Q: The target is methionine--tRNA ligase, possibly a single domain of it: MTTKKPLSWAEFERVEMRVGTVVSAEPFPEARNPSYRLLFDFGELGQRKTSAQITDKYSPEELVGRQVVAVVNFPPKQIANMMSECLVLGGIEGKIITLLRPDGVVKNGTRVG

The starting antibody Fv, numbered sequentially along each chain, is: VH: EVQLQQSGAELVKPGASVKLSCTASGFSSTYNIAHWVKQRPEQGLEWIGRIDLLNGETKYDPKFQGKATITADTSSNSAYLQLSSLTSEDTAVYYCSRGSTATTLQYWGQGTLVTVSA VL: DIQMTQSPSSLSASLGGKVTITCKASQDIQKFLAWYQHKPGKGPRLLIHYTSKLHPGIPSRFSGSGSGRDYSFSISNLEPEDIATYYCLQGYEGGTFGGGTKLEIK

Predicted structure:
């Protein structure tokens, strides 16, 4: 059974999801939970940064060049000493987060629907 | 410490098949993409194809369609390259590689020499 | 099918010098380009991926740049250990190696 109210199509359409590529990943010790600072390349949309609690499964070096799915239309949000500009999406299994990716390599900035 | 250990050299006759192996150790589960690369004597590198160990999906360079079959065994963290209908053109060193993305060959094995000789 | 044209096929340079190698793709590869070093008797070694990002442990005298179809790779302050063959690889659609560049140091 679902845990939330039914969703309208208009509500779903307001969420802008795009494919991006990890340009850099580094430890983010200023965050309260173990996290990485991430920089993504969204092609024509430019580069965006965020943080993510993905340290249990990933090392920074294996992230560079990986494609991800992210929500790009949240207002910027202060996270510790960094301004977060997108939300990277993943499967959540307890504290283990596994990043979502396109099934094959696609152009950066490609819409996700 | 990460390691890719490839199977030993092969001396085989034309028309036969051969199956090469590559076993990974020390890698996290996110290094799930295995690649195979061919190098004929005094020639450059040729990408053969890859397999995603998580779901078994493969992709091949069109040149190797029908020649090469890439498989994997997740339980032993191994990838395999089977070459069929061997000819002298298949005499080469074959490298395996492992990466965390489909786009980059991050770690490499030592290579396996296959010699096809009558 | 993406083709990769790597130039030059061979180079000779002096210790302490700088060399530049180029790769041109037949179509836009969205910066999915890597550079590898290959020495006889060893497996290839990743140097740079996603156009310009140094792999851990690789000295900063190696560098890469480019976008679209045009990519370049440079080695500065050449050392004897840099004698090798260098290859680009596009990873946007399957994989395609460039033809390689054999570097010798005189």
């Amino acid at each position: 059974m679902t845990t939330k109210k039914p969703l309208s199509w208009a509500e779903f359409e307001r969420v802008e999801m795009r494919v991006g590529t990890v340009v850099s990943a580094e430890p983010f010790p200023e965050a309260r939970n173990p996290s990485y600072r991430l920089l993504f390349d969204f092609g024509e949309l430019g580069q965006r940064k965020t943080s993510a609690q993905i340290t249990d499964k990933y090392s920074p070096e294996e992230l560079v060049g990986r494609q991800v799915v992210a929500v790009v239309n949240f207002p910027p949000k202060q996270i510790a000493n960094m301004m977060s500009e997108c939300l990277v999406l993943g499967g959540i299994e307890g504290k283990i987060i596994t990043l979502l990716r396109p099934d094959g390599v696609v152009k950066n900035g490609t819409r996700v629907g | 410490e990460v390691q890719l250990q490839q199977s030993g050299a092969e001396l085989v006759k034309p028309g036969a098949s051969v199956k090469l192996s590559c076993t990974a150790s020390g890698f996290s589960s996110t290094y799930n993409i295995a690649h195979w690369v061919k190098q004929r004597p005094e020639q450059g590198l040729e990408w053969i194809g890859r397999i995603d160990l998580l779901n078994g999906e493969t992709k091949y360079d069109p040149k190797f369609q029908g020649k090469a079959t890439i498989t994997a065994d997740t339980s032993s963290n191994s990838a395999y390259l089977q070459l069929s209908s061997l000819t002298s053109e298949d005499t080469a060193v074959y490298y395996c590689s492992r990466g965390s993305t489909a786009t980059t060959l991050q770690y490499w094995g030592q290579g396996t020499l296959v010699t096809v000789s009558a | 099918d993406i083709q990769m044209t790597q130039s030059p096929s061979s180079l000779s340079a002096s210790l302490g010098g700088k060399v530049t190698i180029t790769c041109k793709a037949s179509q836009d590869i969205q910066k999915f380009l890597a550079w590898y070093q290959h020495k006889p008797g060893k497996g290839p070694r990743l140097l740079i991926h996603y156009t310009s990002k140094l792999h851990p442990g690789i000295p900063s005298r190696f560098s890469g740049s480019g976008s679209g179809r045009d990519y370049s790779f440079s080695i500065s302050n050449l050392e004897p250990e840099d004698i090798a063959t260098y290859y680009c690889l596009q990873g946007y659609e399957g994989g395609t190696f460039g033809g390689g560049t054999k570097l010798e140091i005189k």

A: All the structures and effects here are model-based predictions, and none has been tested experimentally.

Q: What's the verdict on VH N32D with VL K31R/Y92F?

A: Unfavourable, with weaker predicted binding. VH position 32 loses its faint contact with target Arg101, VL position 31 still only grazes target Asp41, and VL Phe92 rests on target Val105 as tyrosine did. Elsewhere, contacts are both gained and lost, including two lost hydrogen bonds. No single mutation can be blamed, and the starting design remains the current lead.

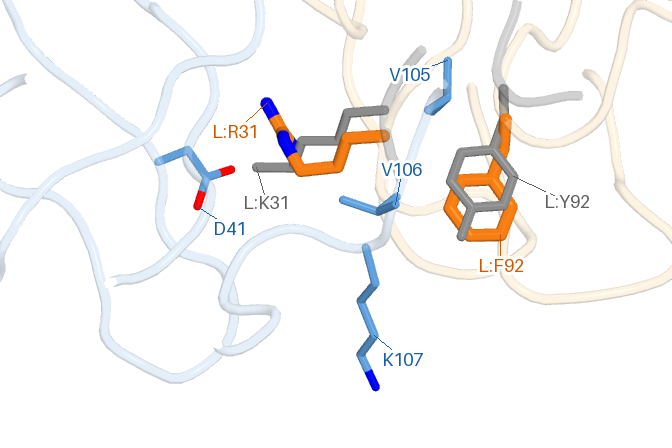
VL Y92F and K31R near target Asp41 and Val105, with old side chains gray, new ones orange and target residues blue. These views use one predicted model apiece and draw its polar contacts as dashes; the discussion ignores those that don't recur across predictions.

Q: Would VH A102Y, in CDR-H3, help or hurt the interaction?

A: Help, by prediction. Alanine makes no consistent contact, whereas tyrosine lies against Arg101, Gly104 and Val105 in a target loop. Its broad ring probably covers surface a methyl group cannot reach, outweighing a lost salt bridge between VH Asp52 and target Arg101. This mutant becomes the current lead.

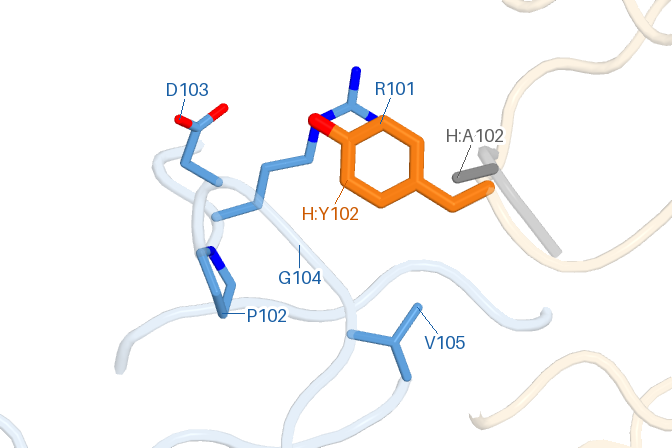
VH A102Y beside the target loop from Arg101 to Val105.

Q: Assume VL K53R were introduced. Is binding predicted to drop?

A: Yes, it is. In CDR-L2, lysine lies against target Val23 and Val64. Arginine keeps Val64 but trades the Val23 packing for a backbone hydrogen bond. Lysine's hydrocarbon stem may suit these valines better, so the current lead keeps it.

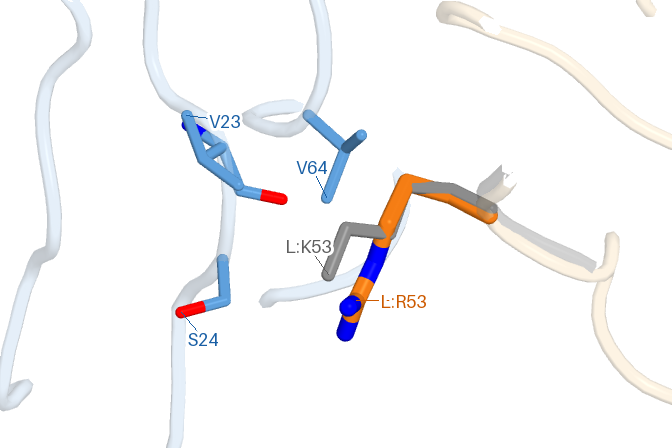
VL K53R with target Val23, Ser24 and Val64.

Q: What's the verdict on VH S28T/S100T/Y102V?

A: Strongly unfavourable, with much weaker predicted binding. Both serines hydrogen-bond to target Glu62, Ser100 through the target's backbone, and neither threonine preserves that bond. Val102 only skims the target where tyrosine packed closely. Any of these losses could contribute, and the mutant is dropped.

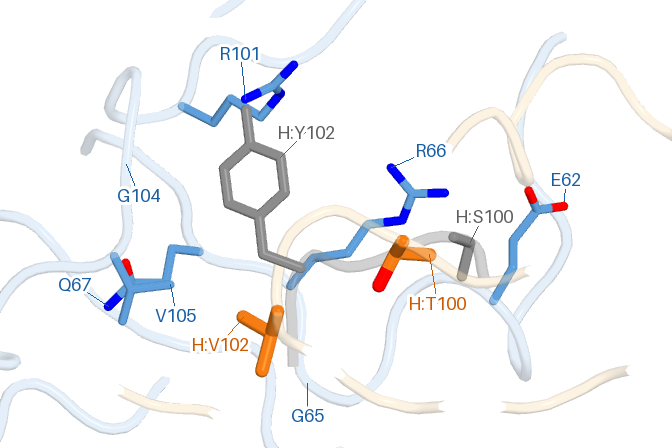
VH Y102V and S100T near target Glu62, Arg66, Arg101 and Val105.

Q: Would VL Y92T, in CDR-L3, help or hurt?

A: It's predicted to hurt. Tyrosine rests on target Val105, which threonine hardly reaches, and VH Thr101 loses its contact with target Gly65. A short polar side chain seems a poor cover for this hydrophobic spot. Tyrosine stays.

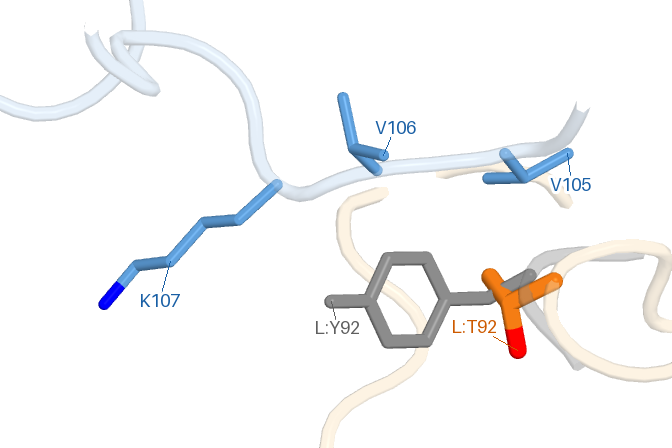
VL Y92T facing target Val105, Val106 and Lys107.

Q: Assume VH S100V and VL F32L/P56E were introduced. Is binding predicted to drop?

A: Yes, sharply, and the mutant has no reliable modelled placement, so its contacts are unknown. In the current lead, VH Ser100 bonds to target Glu62, VL Phe32 covers target Thr21, Gln67 and Val105, and VL Pro56 touches target Glu61. Removing a hydroxyl, losing a ring and putting two acids together could each be costly. None of these mutations is kept.

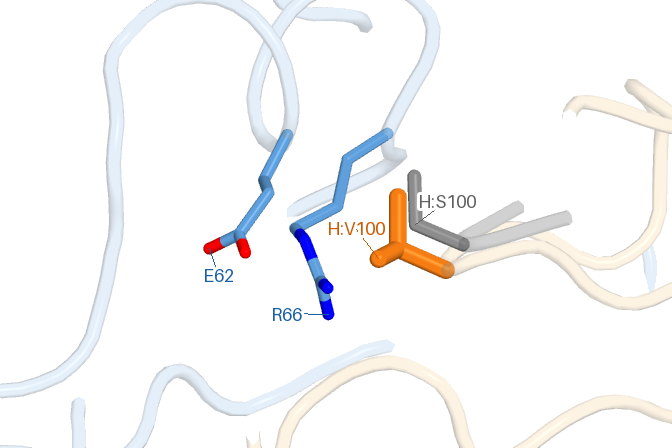
VH S100V with target Glu62 and Arg66.

Q: What's the verdict on VH I33V/D52E with VL F32H?

A: Very unfavourable: predicted binding falls a long way. The longer VH Glu52 gains a salt bridge to target Arg101, while VH position 33 stays marginal. VL His32, however, only brushes the patch that phenylalanine covered. The smaller, more polar ring may be the cost, though it isn't tested alone. The current lead stands.

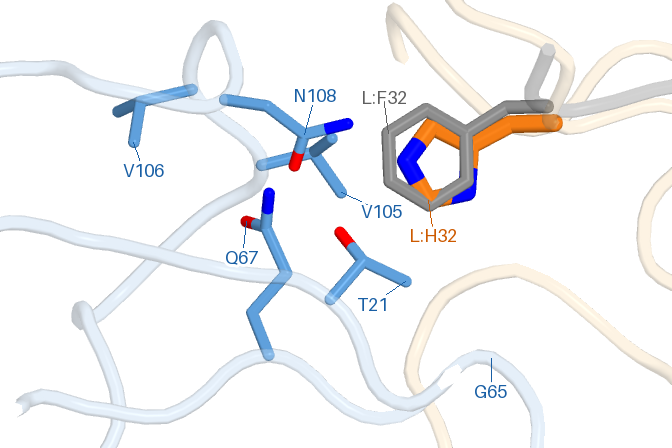
VL F32H near target Thr21, Gln67 and Val105.

Q: Would VH I33L/E57D/T103R help or hurt?

A: Hurt badly, according to the prediction, which yields no trustworthy arrangement of the complex. Beforehand, VH Ile33 grazes target Arg101, VH Glu57 sits near the like-charged target Asp103, and VH Thr103 touches target Val105. A long, charged arginine might crowd that valine, but this is conjecture. The mutant is discarded.

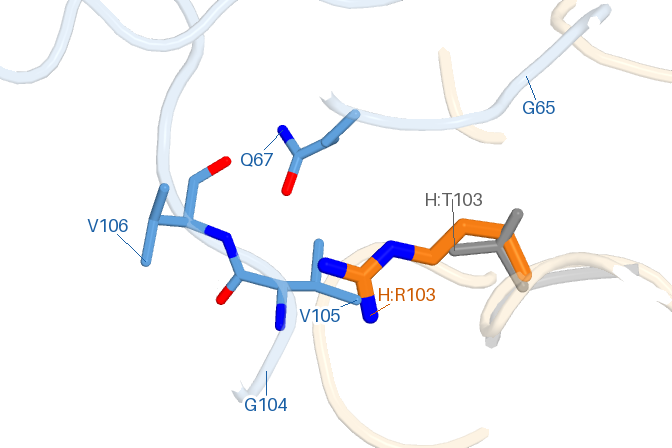
VH T103R, overlaid on the earlier design's pose, near target Gly65, Gln67 and Val105.

Q: Assume VH Y102N were introduced. Is binding predicted to drop?

A: Yes, it's expected to weaken. Asparagine makes only glancing contact with the target loop that tyrosine covered. The salt bridge from VH Asp52 to target Arg101 returns but apparently cannot compensate. Together with alanine's result, this suggests that the large ring matters, and Tyr102 is retained.

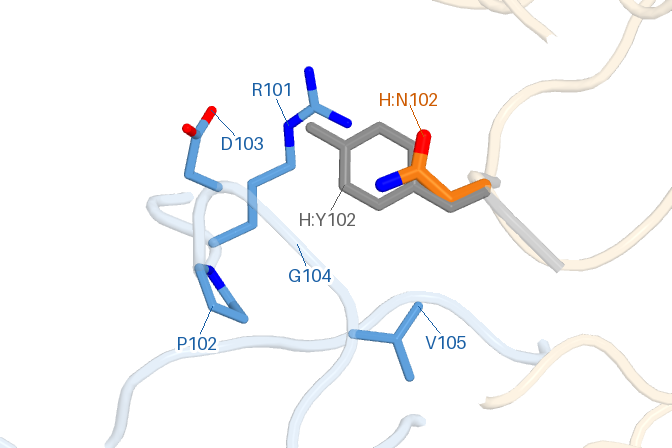
VH Y102N alongside target Arg101, Asp103, Gly104 and Val105.

Q: What's the verdict on VL G91L/Y92I?

A: Unfavourable, with a predicted loss of affinity. VL Ile92 still packs against target Val105, while Leu91 loses glycine's slight contact with it. CDR-L3 may need glycine's flexibility or an aromatic ring beside it, but the contacts don't settle the cause. Neither mutation carries forward.

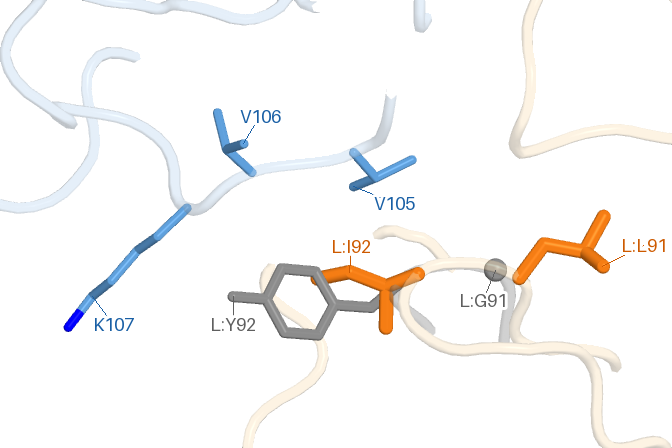
VL Y92I and G91L by target Val105, Val106 and Lys107.

Q: Would VH Y31F with VL G91V help or hurt?

A: They're predicted to hurt considerably, though the mutated residues' contacts offer little explanation. VH position 31 still lies against target Glu62, and VL position 91 still grazes target Val105. Among other shifts, VL Gln30 loses its bond to target Asn108 and VL Phe32 leaves target Thr21. Replacing glycine may disturb the neighbouring loops. The current lead is unchanged.

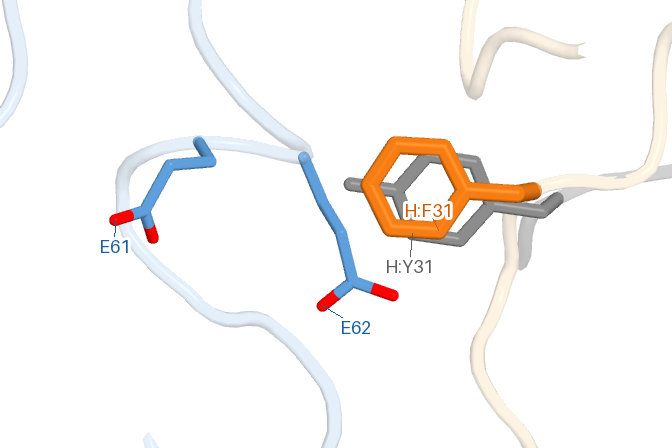
VH Y31F next to target Glu61 and Glu62.

Q: Assume VH S28K and VL Y92F were introduced. Is binding predicted to drop?

A: No, it's predicted to rise. In CDR-H1, lysine replaces serine's hydrogen bond to target Glu62 with a salt bridge and also bonds to the backbone of target Lys57. VL Phe92 extends its contact from target Val105 to Val106 and Lys107. Both changes look useful, but Y92F also appeared in a losing mutant, so its own contribution is uncertain. Both join the current lead.

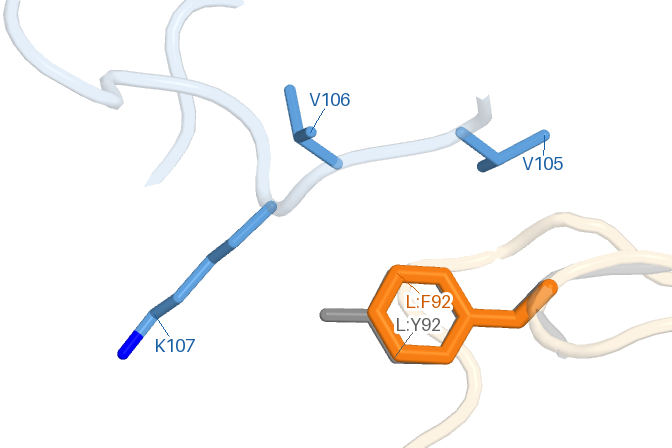
VL Y92F with target Val105, Val106 and Lys107.

Q: What's the verdict on VL Y50A?

A: Highly unfavourable, with far weaker predicted binding. This CDR-L2 tyrosine packs against target Thr21 and hydrogen-bonds to target Asp41 and Asn108. Alanine loses all of that and merely skims target Val64. The site appears to use both ring and hydroxyl, so tyrosine stays.

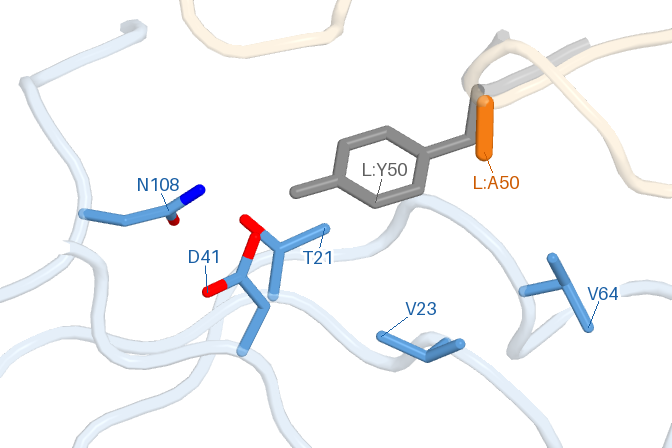
VL Y50A among target Thr21, Val23, Asp41, Val64 and Asn108.

Q: Would VH S100R with VL K53S help or hurt?

A: Hurt greatly, by prediction, and no dependable binding geometry emerges. In the current lead, VH Ser100 bonds to the backbone of target Glu62 and, through its own backbone, to target Arg66 and Arg101. Arginine might be too bulky there, or be repelled by those positive charges. VL K53S also shortens a side chain that covered two target valines. The pair is rejected.

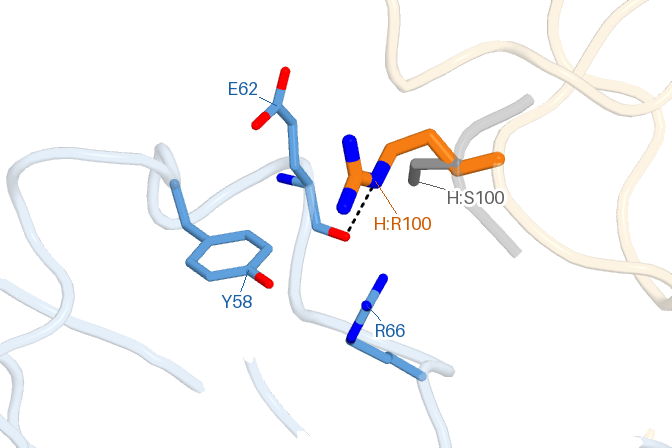
VH S100R near target Tyr58, Glu62 and Arg66.

Q: Assume VL H49N/P56K/E93D were introduced. Is binding predicted to drop?

A: No, it's expected to strengthen. In the VL framework, Asn49 keeps histidine's contact with target Val64 and adds a hydrogen bond to its backbone. In CDR-L2, Lys56 touches target Glu61 as proline did and adds a salt bridge. VL position 93 has no lasting contact either way. The new polar interactions plausibly outweigh VL Lys53 slipping off target Val23, and all three mutations enter the current lead.

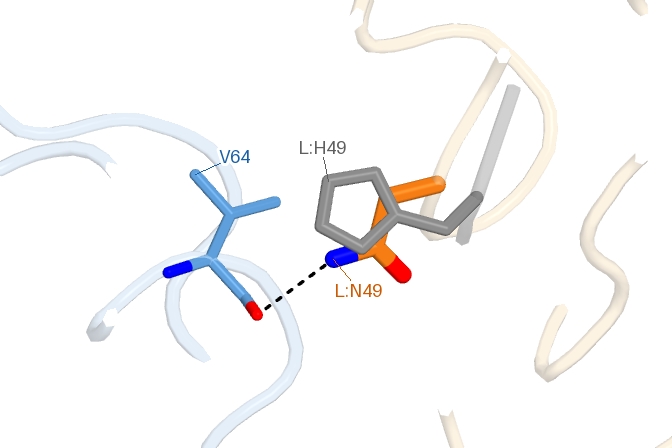
VL H49N beside target Val64.

Q: What's the verdict on VH K28S/Y102A with VL N49H?

A: Markedly unfavourable, with much lower predicted affinity. These reversions remove VH Lys28's salt bridge to target Glu62, VH Tyr102's packing on the target loop, and VL Asn49's bond to target Val64. Some earlier contacts return, but the result supports keeping the three residues as a group.

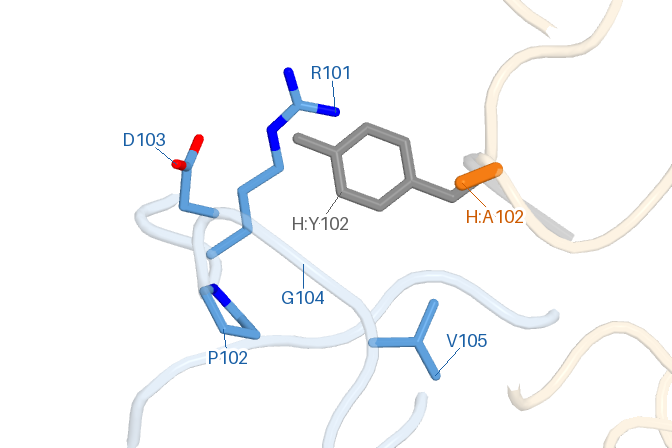
VH Y102A facing target Arg101 through Val105.

Q: Would VH E57N, in CDR-H2, help or hurt?

A: Neither, really: predicted binding is about level. Glutamate sits close to the like-charged target Asp103, and asparagine hydrogen-bonds to it instead. That looks beneficial, and the contacts don't explain why no clear gain follows. Glutamate stays.

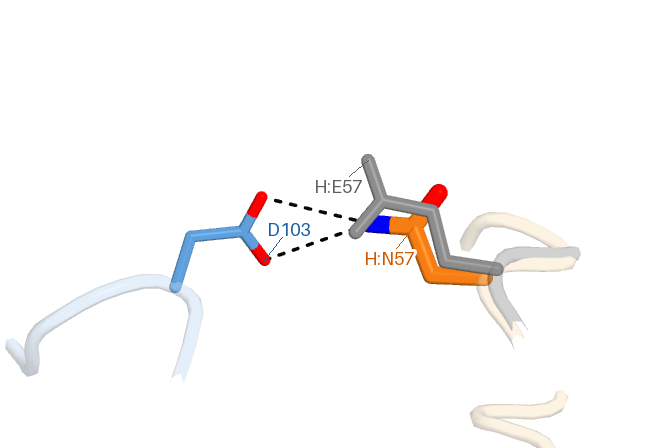
VH E57N with target Asp103.

Q: Which design comes out best overall?

A: The one carrying VH S28K/A102Y and VL H49N/P56K/Y92F/E93D. It is predicted to bind far better than the starting design, with a confidently modelled interface.

Its sequence is: VH: EVQLQQSGAELVKPGASVKLSCTASGFKSTYNIAHWVKQRPEQGLEWIGRIDLLNGETKYDPKFQGKATITADTSSNSAYLQLSSLTSEDTAVYYCSRGSTYTTLQYWGQGTLVTVSA VL: DIQMTQSPSSLSASLGGKVTITCKASQDIQKFLAWYQHKPGKGPRLLINYTSKLHKGIPSRFSGSGSGRDYSFSISNLEPEDIATYYCLQGFDGGTFGGGTKLEIK

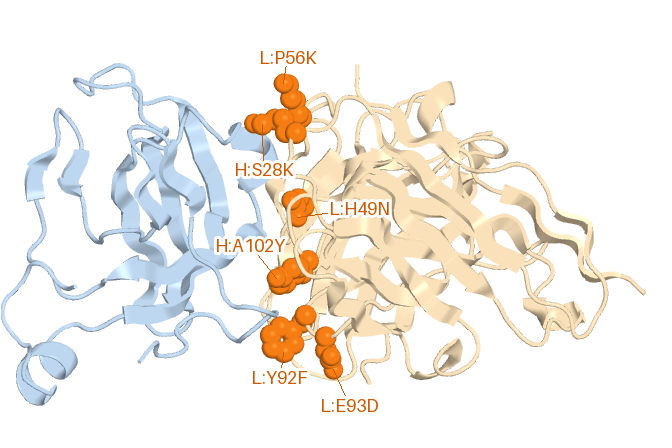
The whole final complex, with the target pale blue, the binder pale orange and side chains that differ from the start as orange spheres.

Q: What does this target want from a binder?

A: The predictions favour aromatic rings over the target's Arg101 to Asn108 loop and the strands beside it. The clearest evidence comes from single mutations: tyrosine at VH 102, tyrosine at VL 50, and a ring in preference to threonine at VL 92. Phenylalanine at VL 32 fits the same picture.

They also favour lysines at VH 28 and VL 56, facing the target's acidic helix at Glu62 and Glu61, and asparagine at VL 49 for the backbone of target Val64, although these gains come only from combined mutations. At VL 53, lysine fares better than arginine.

Serine at VH 100 and glycine at VL 91 look best kept small, since every mutant replacing either does worse, always with other changes present. The predictions argue against shrinking the aromatic contacts, and against trading packing for a single polar bond: no mutant that regains the salt bridge from VH 52 to target Arg101 comes out ahead.